Mutating a minibinder against a Sphingomonadaceae VOC family protein

Target, a VOC family protein from Sphingomonadaceae: MIGALAGVTIATPDLDDAIAAYATYLGYSGATGAVDAALAERLGAPGVAGNRMATLYPESGEECFIRLVEAAPAPGYRPLTTYGWNAAELIVQDLDALAARLAGSPFAIIGPPATLDFDFTDKIRAMQVVGPSGEVLYLTEVTGPVPGFALPEPLSFVGRIFVAILGVADLDTWGAAASATLGLPAGPRFAARIEVVSDALGCPRDERHALTTVALEQATLIEVDAFPTTATRRTAGLDGLLPGIAMTSFFAKDTAVSPDGHGGTRAMLLDQAMFELIDAKAGKK

Starting binder: MIFDAFRRLGFTERELDLIAEVEDEDPDLFDEVFDFDDFDDPDDPAVLDFIQEFREQLGRVLFIMKRHGRSAELTPEDLVSVLESLAASR

Co-folded model of the target and the binder:
Amino acid sequence: MIGALAGVTIATPDLDDAIAAYATYLGYSGATGAVDAALAERLGAPGVAGNRMATLYPESGEECFIRLVEAAPAPGYRPLTTYGWNAAELIVQDLDALAARLAGSPFAIIGPPATLDFDFTDKIRAMQVVGPSGEVLYLTEVTGPVPGFALPEPLSFVGRIFVAILGVADLDTWGAAASATLGLPAGPRFAARIEVVSDALGCPRDERHALTTVALEQATLIEVDAFPTTATRRTAGLDGLLPGIAMTSFFAKDTAVSPDGHGGTRAMLLDQAMFELIDAKAGKK
Amino acid sequence: MIFDAFRRLGFTERELDLIAEVEDEDPDLFDEVFDFDDFDDPDDPAVLDFIQEFREQLGRVLFIMKRHGRSAELTPEDLVSVLESLAASR
Repeated sequence: MIGALAGVTIATPDLDDAIAAYATYLGYSGATGAVDAALAERLGAPGVAGNRMATLYPESGEECFIRLVEAAPAPGYRPLTTYGWNAAELIVQDLDALAARLAGSPFAIIGPPATLDFDFTDKIRAMQVVGPSGEVLYLTEVTGPVPGFALPEPLSFVGRIFVAILGVADLDTWGAAASATLGLPAGPRFAARIEVVSDALGCPRDERHALTTVALEQATLIEVDAFPTTATRRTAGLDGLLPGIAMTSFFAKDTAVSPDGHGGTRAMLLDQAMFELIDAKAGKK
Repeated sequence: MIFDAFRRLGFTERELDLIAEVEDEDPDLFDEVFDFDDFDDPDDPAVLDFIQEFREQLGRVLFIMKRHGRSAELTPEDLVSVLESLAASR
């Protein structure tokens, strides 16, 4: 049912400022427009129909997008403290140069550049930022060949999104619903620290939480994190759109079928996480 | 040698020590996942393909763990979960 990661939709109170920040600092640009009724319905937020939006692409022209939807602020929202889509991870060419560029920008660094010290490689570096609208971005550089697993190549200074990060209350409950609703296969279960989430929620950094993954096409994946019990449900703003990352989009596989027999791009809500399935073939009918 | 193919595909001695620990503690699971007559034959393409998938799954788990907390270490329980996932995907 679900193919490669296709993009994310981010609620922003200040569309022009967000467009400028993405273009200036991340090289993402694209067309502006208005949210049509179908997109508002897929977002679960009929109140944003007619609002301004932009669909941004990496400088390379890759199809994986960042969609910005102008929406009312959601007072009380704090990044990494609520269930739902919590981060998007982008592959980048030069993390130190990017960190220098982001200094003083609307992208606040919350995890500085660091080499990930594996036994089998020292070629992966990462940092984490909060963007102008409260979205969290993980930024990952690969500095040479990595034996044993694939990461996408960064085709521009800031490349495509390749991981979507979902925060949930319980992996078993989520896994059962994801299998029933989206046909997602189970992945490995493991425990890890989630230092940026622990910092946001005031939890000990060494506390381990349950995680799982769903591997997708094109070296993309969904990461599912069981958040600390202090995490809460995310509250939408006055127009009904969740703050931060409101929806994650995936290319539908060639045999994708809508739930009610109609072709086309569709969405499925799983608890507080909206999944958009983009049917590229439906746009050519 | 049991671990020749693993070393050829990039497993470290610390990773192999952990795999050996899991084998000692849960040999039935280990045998279920690595149910090949020629398991330690470094030239068998089916064996190499399976070990390569294990390397890839373990690599993704470690990437996520290290990205979240740089002092993170793989535990026997984490390895068991990766092995169970591999067994289920057959």

All structures and effects described here came from computational prediction, not measurement, and real binding may differ.

The first candidate was R55I, in the binder's fourth helix, where R55 lay against target loop residues F120 and G148. Set against the starting sequence, which served as the working design, the variant was predicted to be a much weaker binder. I55 only grazed G148 and no longer reached F120. The short, branched side chain probably could not span the distance that arginine had covered.

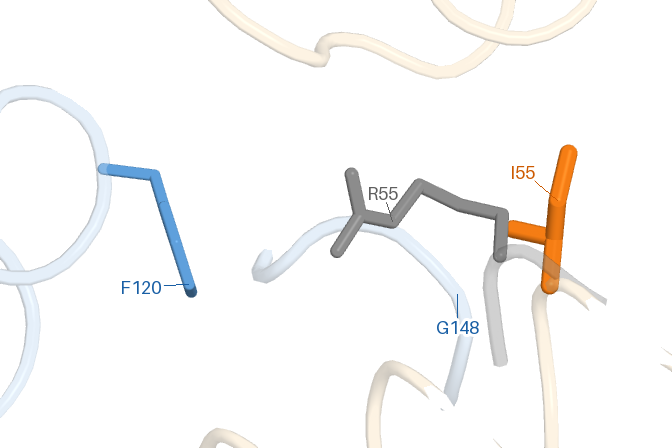
R55I near target F120 and G148, with the old side chain in gray, the new one in orange and target residues in blue. Throughout, dashed lines are the polar contacts of just the one model drawn; the discussion ignores those that don't recur across predictions.

Next came K66R, in the same helix. Binder K66 rested on target D117 and F118 and hydrogen bonded to the D117 backbone. Predicted binding went down relative to the working design. R66 touched L116 instead, and the hydrogen bond was gone. The charge was unchanged, so the bulkier guanidinium group may have fitted this target loop less well.

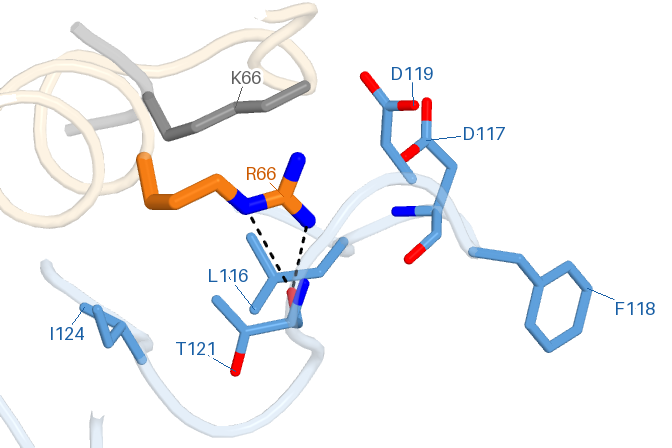
K66R with target L116, D117, F118 and their neighbors.

S71G altered a binder loop serine that hydrogen bonded to target R193. The S71G form was predicted to grip the target more tightly. The G71 backbone hydrogen bonded to target D117, the backbone of binder R70 took up a bond to R193, and binder K66 gained a salt bridge with D117. Glycine's flexibility plausibly let the loop settle between these target residues. S71G was carried into the working design.

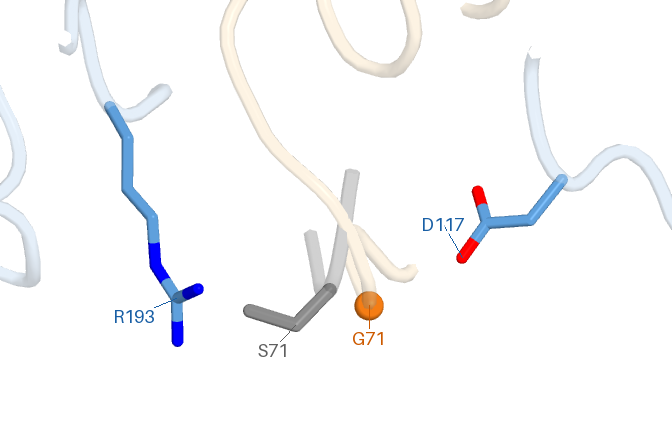
S71G with target D117 and R193.

H68M replaced the histidine at the end of the fourth helix, which contacted target Y138, R193 and I194, hydrogen bonded to E223 and made a backbone bond with E195. The variant came out as a weaker binder than the working design in the prediction. M68 kept Y138, I194 and the backbone bond and reached Q128 and V196, but lost R193 and E223. The new nonpolar contacts apparently did not compensate for the hydrogen bond to the carboxylate.

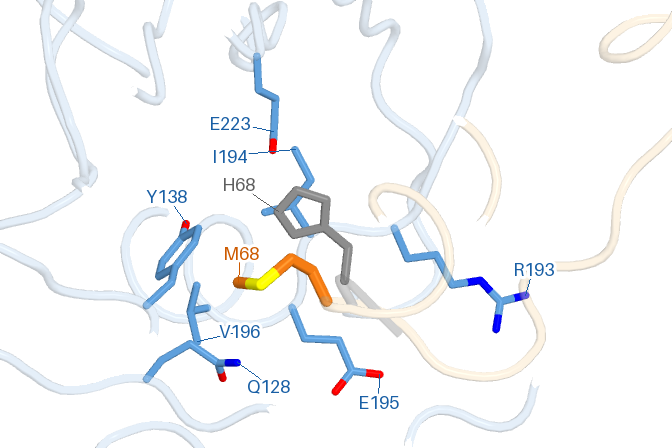
H68M among target residues including Y138, I194 and E223.

F63V changed a fourth-helix residue whose ring sat in a pocket lined by target E89, L116, F118, I124, T140, F149, L151 and F162. Computed binding fell sharply. V63 reached only F118 and F149, and binder K66 lost its salt bridge to D117. Valine was most likely too small, leaving much of a largely hydrophobic pocket empty.

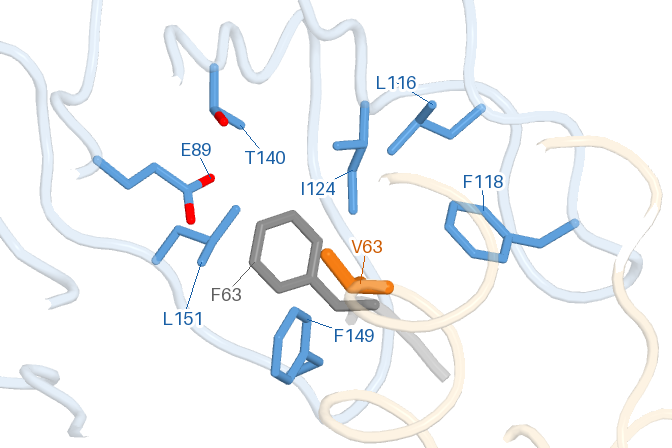
F63V with target pocket residues including F118, I124 and F149.

In the binder's fifth helix, S85L replaced a serine that leaned on target P188. This form was expected to hold the target about as tightly as the working design. L85 kept P188 and added G187, while binder I64 slipped off target T213. Extra hydrophobic bulk against this loop seemed to offer little, and the mutation was not kept.

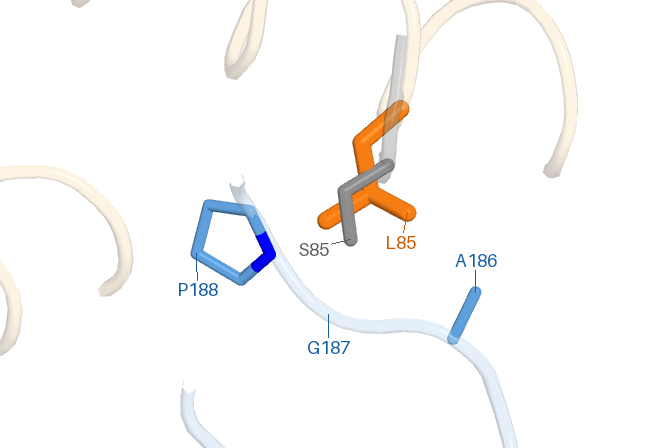
S85L beside target A186, G187 and P188.

L62V shortened a fourth-helix leucine that lay against target F118. Against the working design, the variant was a much weaker predicted binder. V62 still touched F118, so the contacts did not explain the size of the drop. Valine's lower helix propensity might have contributed.

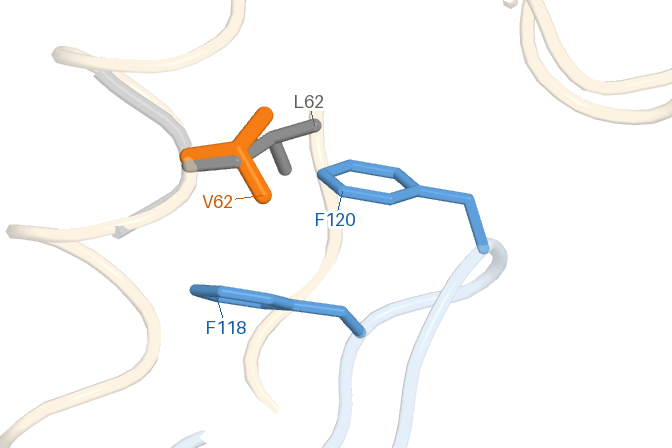
L62V near target F118 and F120.

I64M concerned the helix residue resting on target strand positions F190, T213 and E223. Modelled binding declined. M64 kept those partners and added L221, while binder H68 lost contact with target R193. The contacts gave no clear cause, though a flexible methionine may pay more entropy than isoleucine to sit on this surface.

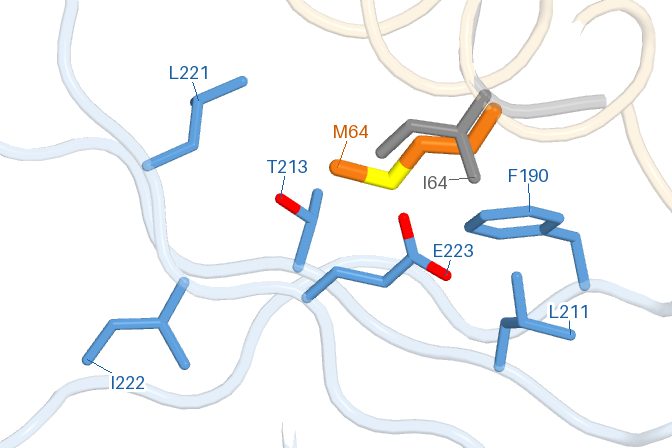
I64M with target residues including F190, T213, L221 and E223.

The next candidate combined K66D/S85R. Binder K66 lay along target L116, D117 and F118, with both a backbone hydrogen bond and a salt bridge to D117, and S85 touched P188. The double mutant was predicted to grip less tightly than the working design. D66 retained the hydrogen bond but placed a negative charge beside D117. R85 spread over A186, G187 and P188 and bonded to the A186 backbone. Charge repulsion was a plausible cause, although neither mutation was tested alone.

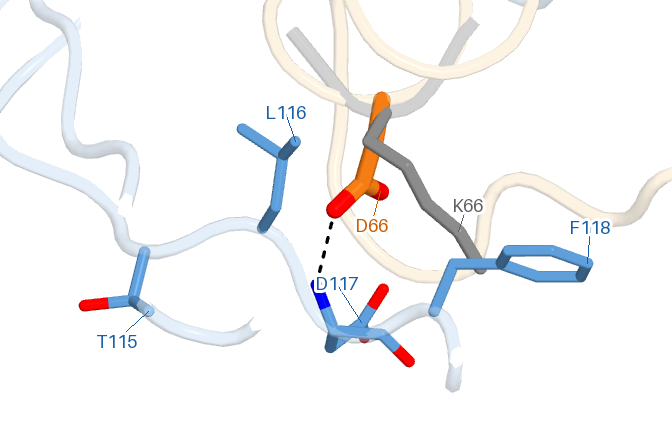
K66D beside target T115, L116, D117 and F118.

R67K exchanged a fourth-helix arginine that touched target Y138 and formed salt bridges with E89 and E223. The variant was computed to be a roughly equivalent binder to the working design. K67 preserved these interactions and also touched L116. The acidic patch appeared to accept either long, positively charged side chain. The working design retained R67.

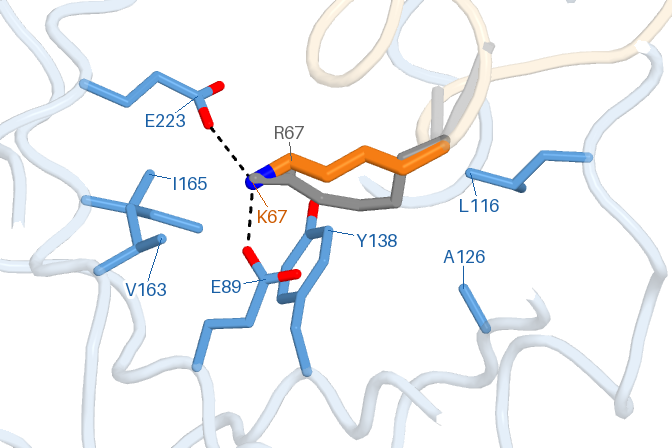
R67K with target residues including E89, Y138 and E223.

T12S/R14T moved to the binder's N-terminal region, where loop residue T12 touched target F120 and R14, in the second helix, formed a salt bridge with D119. Predicted binding stayed about flat. S12 only brushed D119 and F120, and T14 was scarcely in contact with D119. The original contacts were probably peripheral, and an exposed salt bridge often adds little because water competes for both charges. The pair was not adopted.

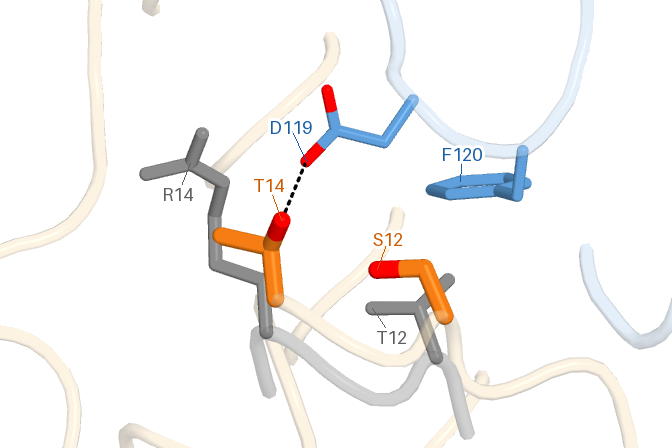
T12S/R14T near target D119 and F120.

V61Y put a tyrosine in place of the fourth-helix valine that sat against target P188 and F190. This form was predicted to hold the target far less tightly. The complex could not be modelled with confidence, so no new contacts could be assigned. The aromatic ring may simply have been too large for the space valine occupied.

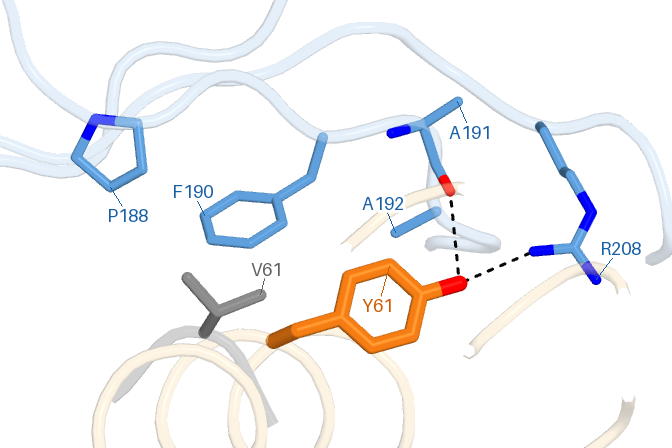
V61Y with target residues including P188 and F190.

F63Y added a hydroxyl to the binder ring that occupied the pocket around target L116, F118, I124, F149 and F162. Compared with the working design, the variant was predicted to bind about equally well. Y63 kept much of the packing and hydrogen bonded to E89 and T140, but lost F118 and F162. The polar gains may have offset the lost packing and the cost of burying a hydroxyl. F63 stayed.

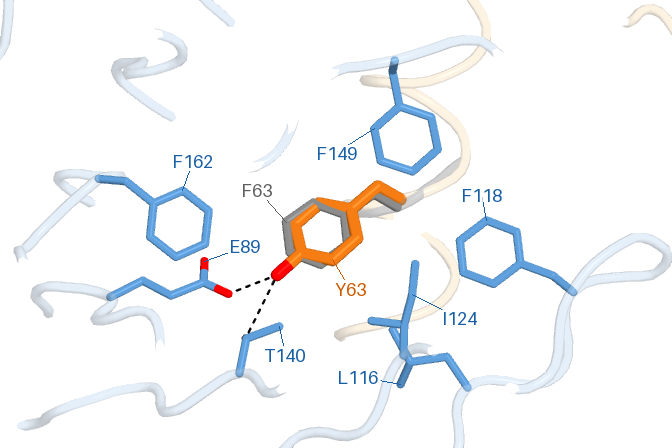
F63Y with target pocket residues including E89, T140 and F162.

L62V/K66R brought together two earlier mutations, at the binder leucine that touched target F118 and the lysine that engaged L116, D117 and F118. Computed binding was about level with the working design, although each mutation had been unfavorable alone. V62 had no consistent target contact and R66 moved to I124. Meanwhile binder R55 gained packing and a hydrogen bond at the P147 backbone, and R60 reached F149. A shift toward that target loop may have compensated, suggesting that the earlier penalties depended on context. The pair was not kept.

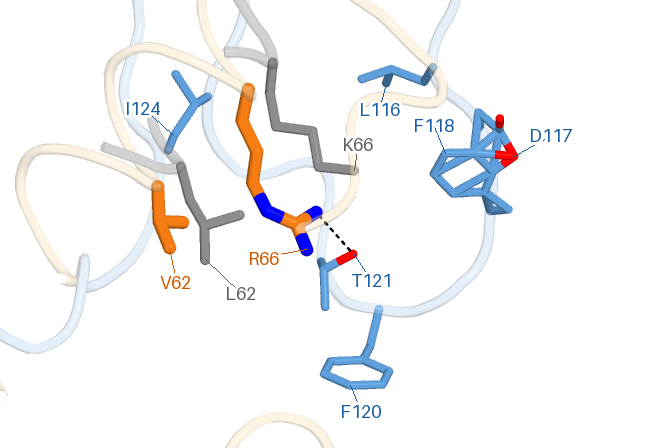
L62V/K66R with target residues including D117, F118 and I124.

G59R/D78E changed both the fourth and fifth helices. Binder G59 barely reached target F149, and D78 rested on F190 in the working design. This form was predicted to grip the target more tightly. R59 lay against F120 and F149 and hydrogen bonded to the P147 backbone. E78 kept F190, bonded to the A191 backbone and formed a salt bridge with R208, as D78 had in the starting design. Longer side chains probably bridged gaps at both sites, but their separate contributions were unknown. Both mutations entered the working design.

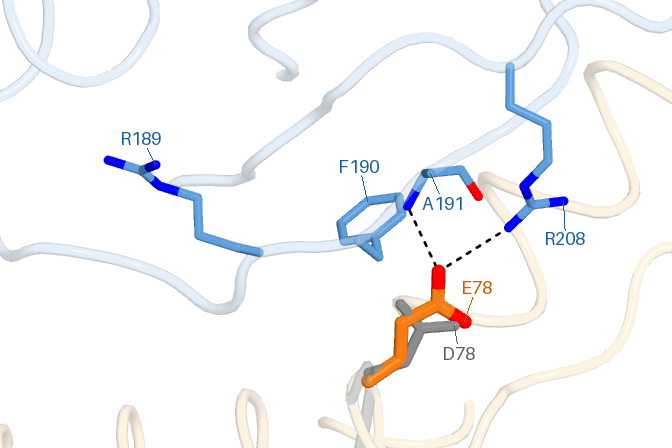
D78E with target R189, F190, A191 and R208.

E56K/F63I altered binder E56, which touched target F149, and F63, which filled the pocket extending to T140, L151 and F162. The variant was a weaker predicted binder than the working design. K56 still touched F149, whereas I63 kept only F118, I124 and F149. An underfilled pocket would agree with the valine and tyrosine results, though an effect of the charge reversal at position 56 could not be excluded.

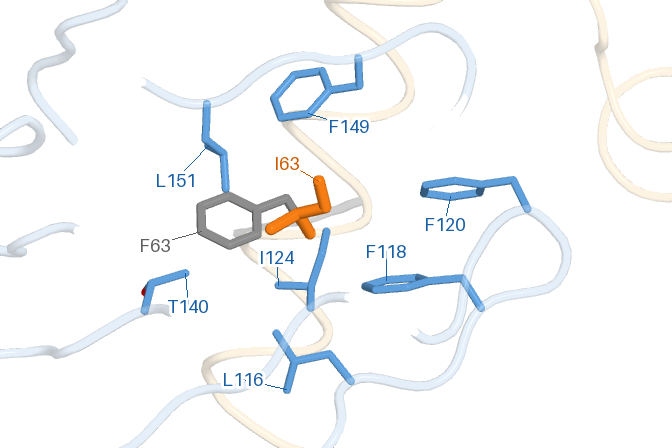
F63I with target pocket residues including F118, I124 and F149.

The best design overall carried G59R/S71G/D78E. It had a confidently modelled interface and was predicted to bind much more strongly than the starting design.

Final binder: MIFDAFRRLGFTERELDLIAEVEDEDPDLFDEVFDFDDFDDPDDPAVLDFIQEFREQLRRVLFIMKRHGRGAELTPEELVSVLESLAASR

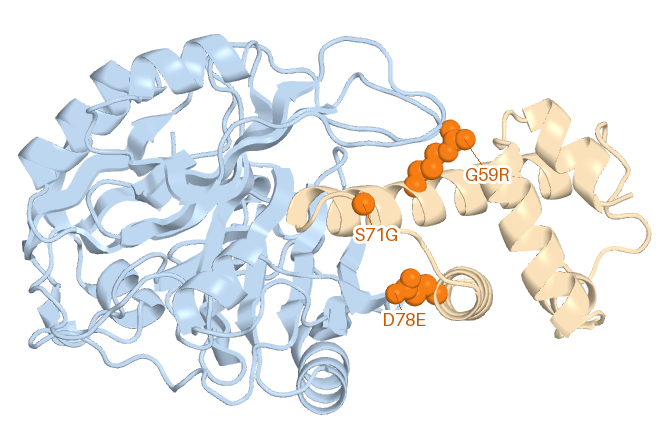
The final complex, with the target in pale blue, the binder in pale orange and side chains that differ from the start as orange spheres.

Overall, the predictions favored a binder whose fourth helix carried the interface. Position 63 called for a large aromatic side chain, phenylalanine or tyrosine, in the pocket around target L116, I124 and F149. Valine at 61 and isoleucine at 64 suited the F190 surface. The target's acidic residues were well matched by K66 at D117, arginine or lysine at 67 between E89 and E223, and a hydrogen-bonding H68 at E223. Arginine at 55, leucine at 62 and a flexible glycine at 71 were also preferred, as was the combination of R59 near F120 and F149 with E78 near R208. Positions 12, 14 and 85 appeared more tolerant.

The predictions argued against small branched residues at 63, a bulky ring at 61, isoleucine at 55, methionine at 64 or 68 and, less certainly, a negative charge facing target D117. L62V and K66R were each disfavored alone but tolerated together, so combinations needed to be judged in their own right.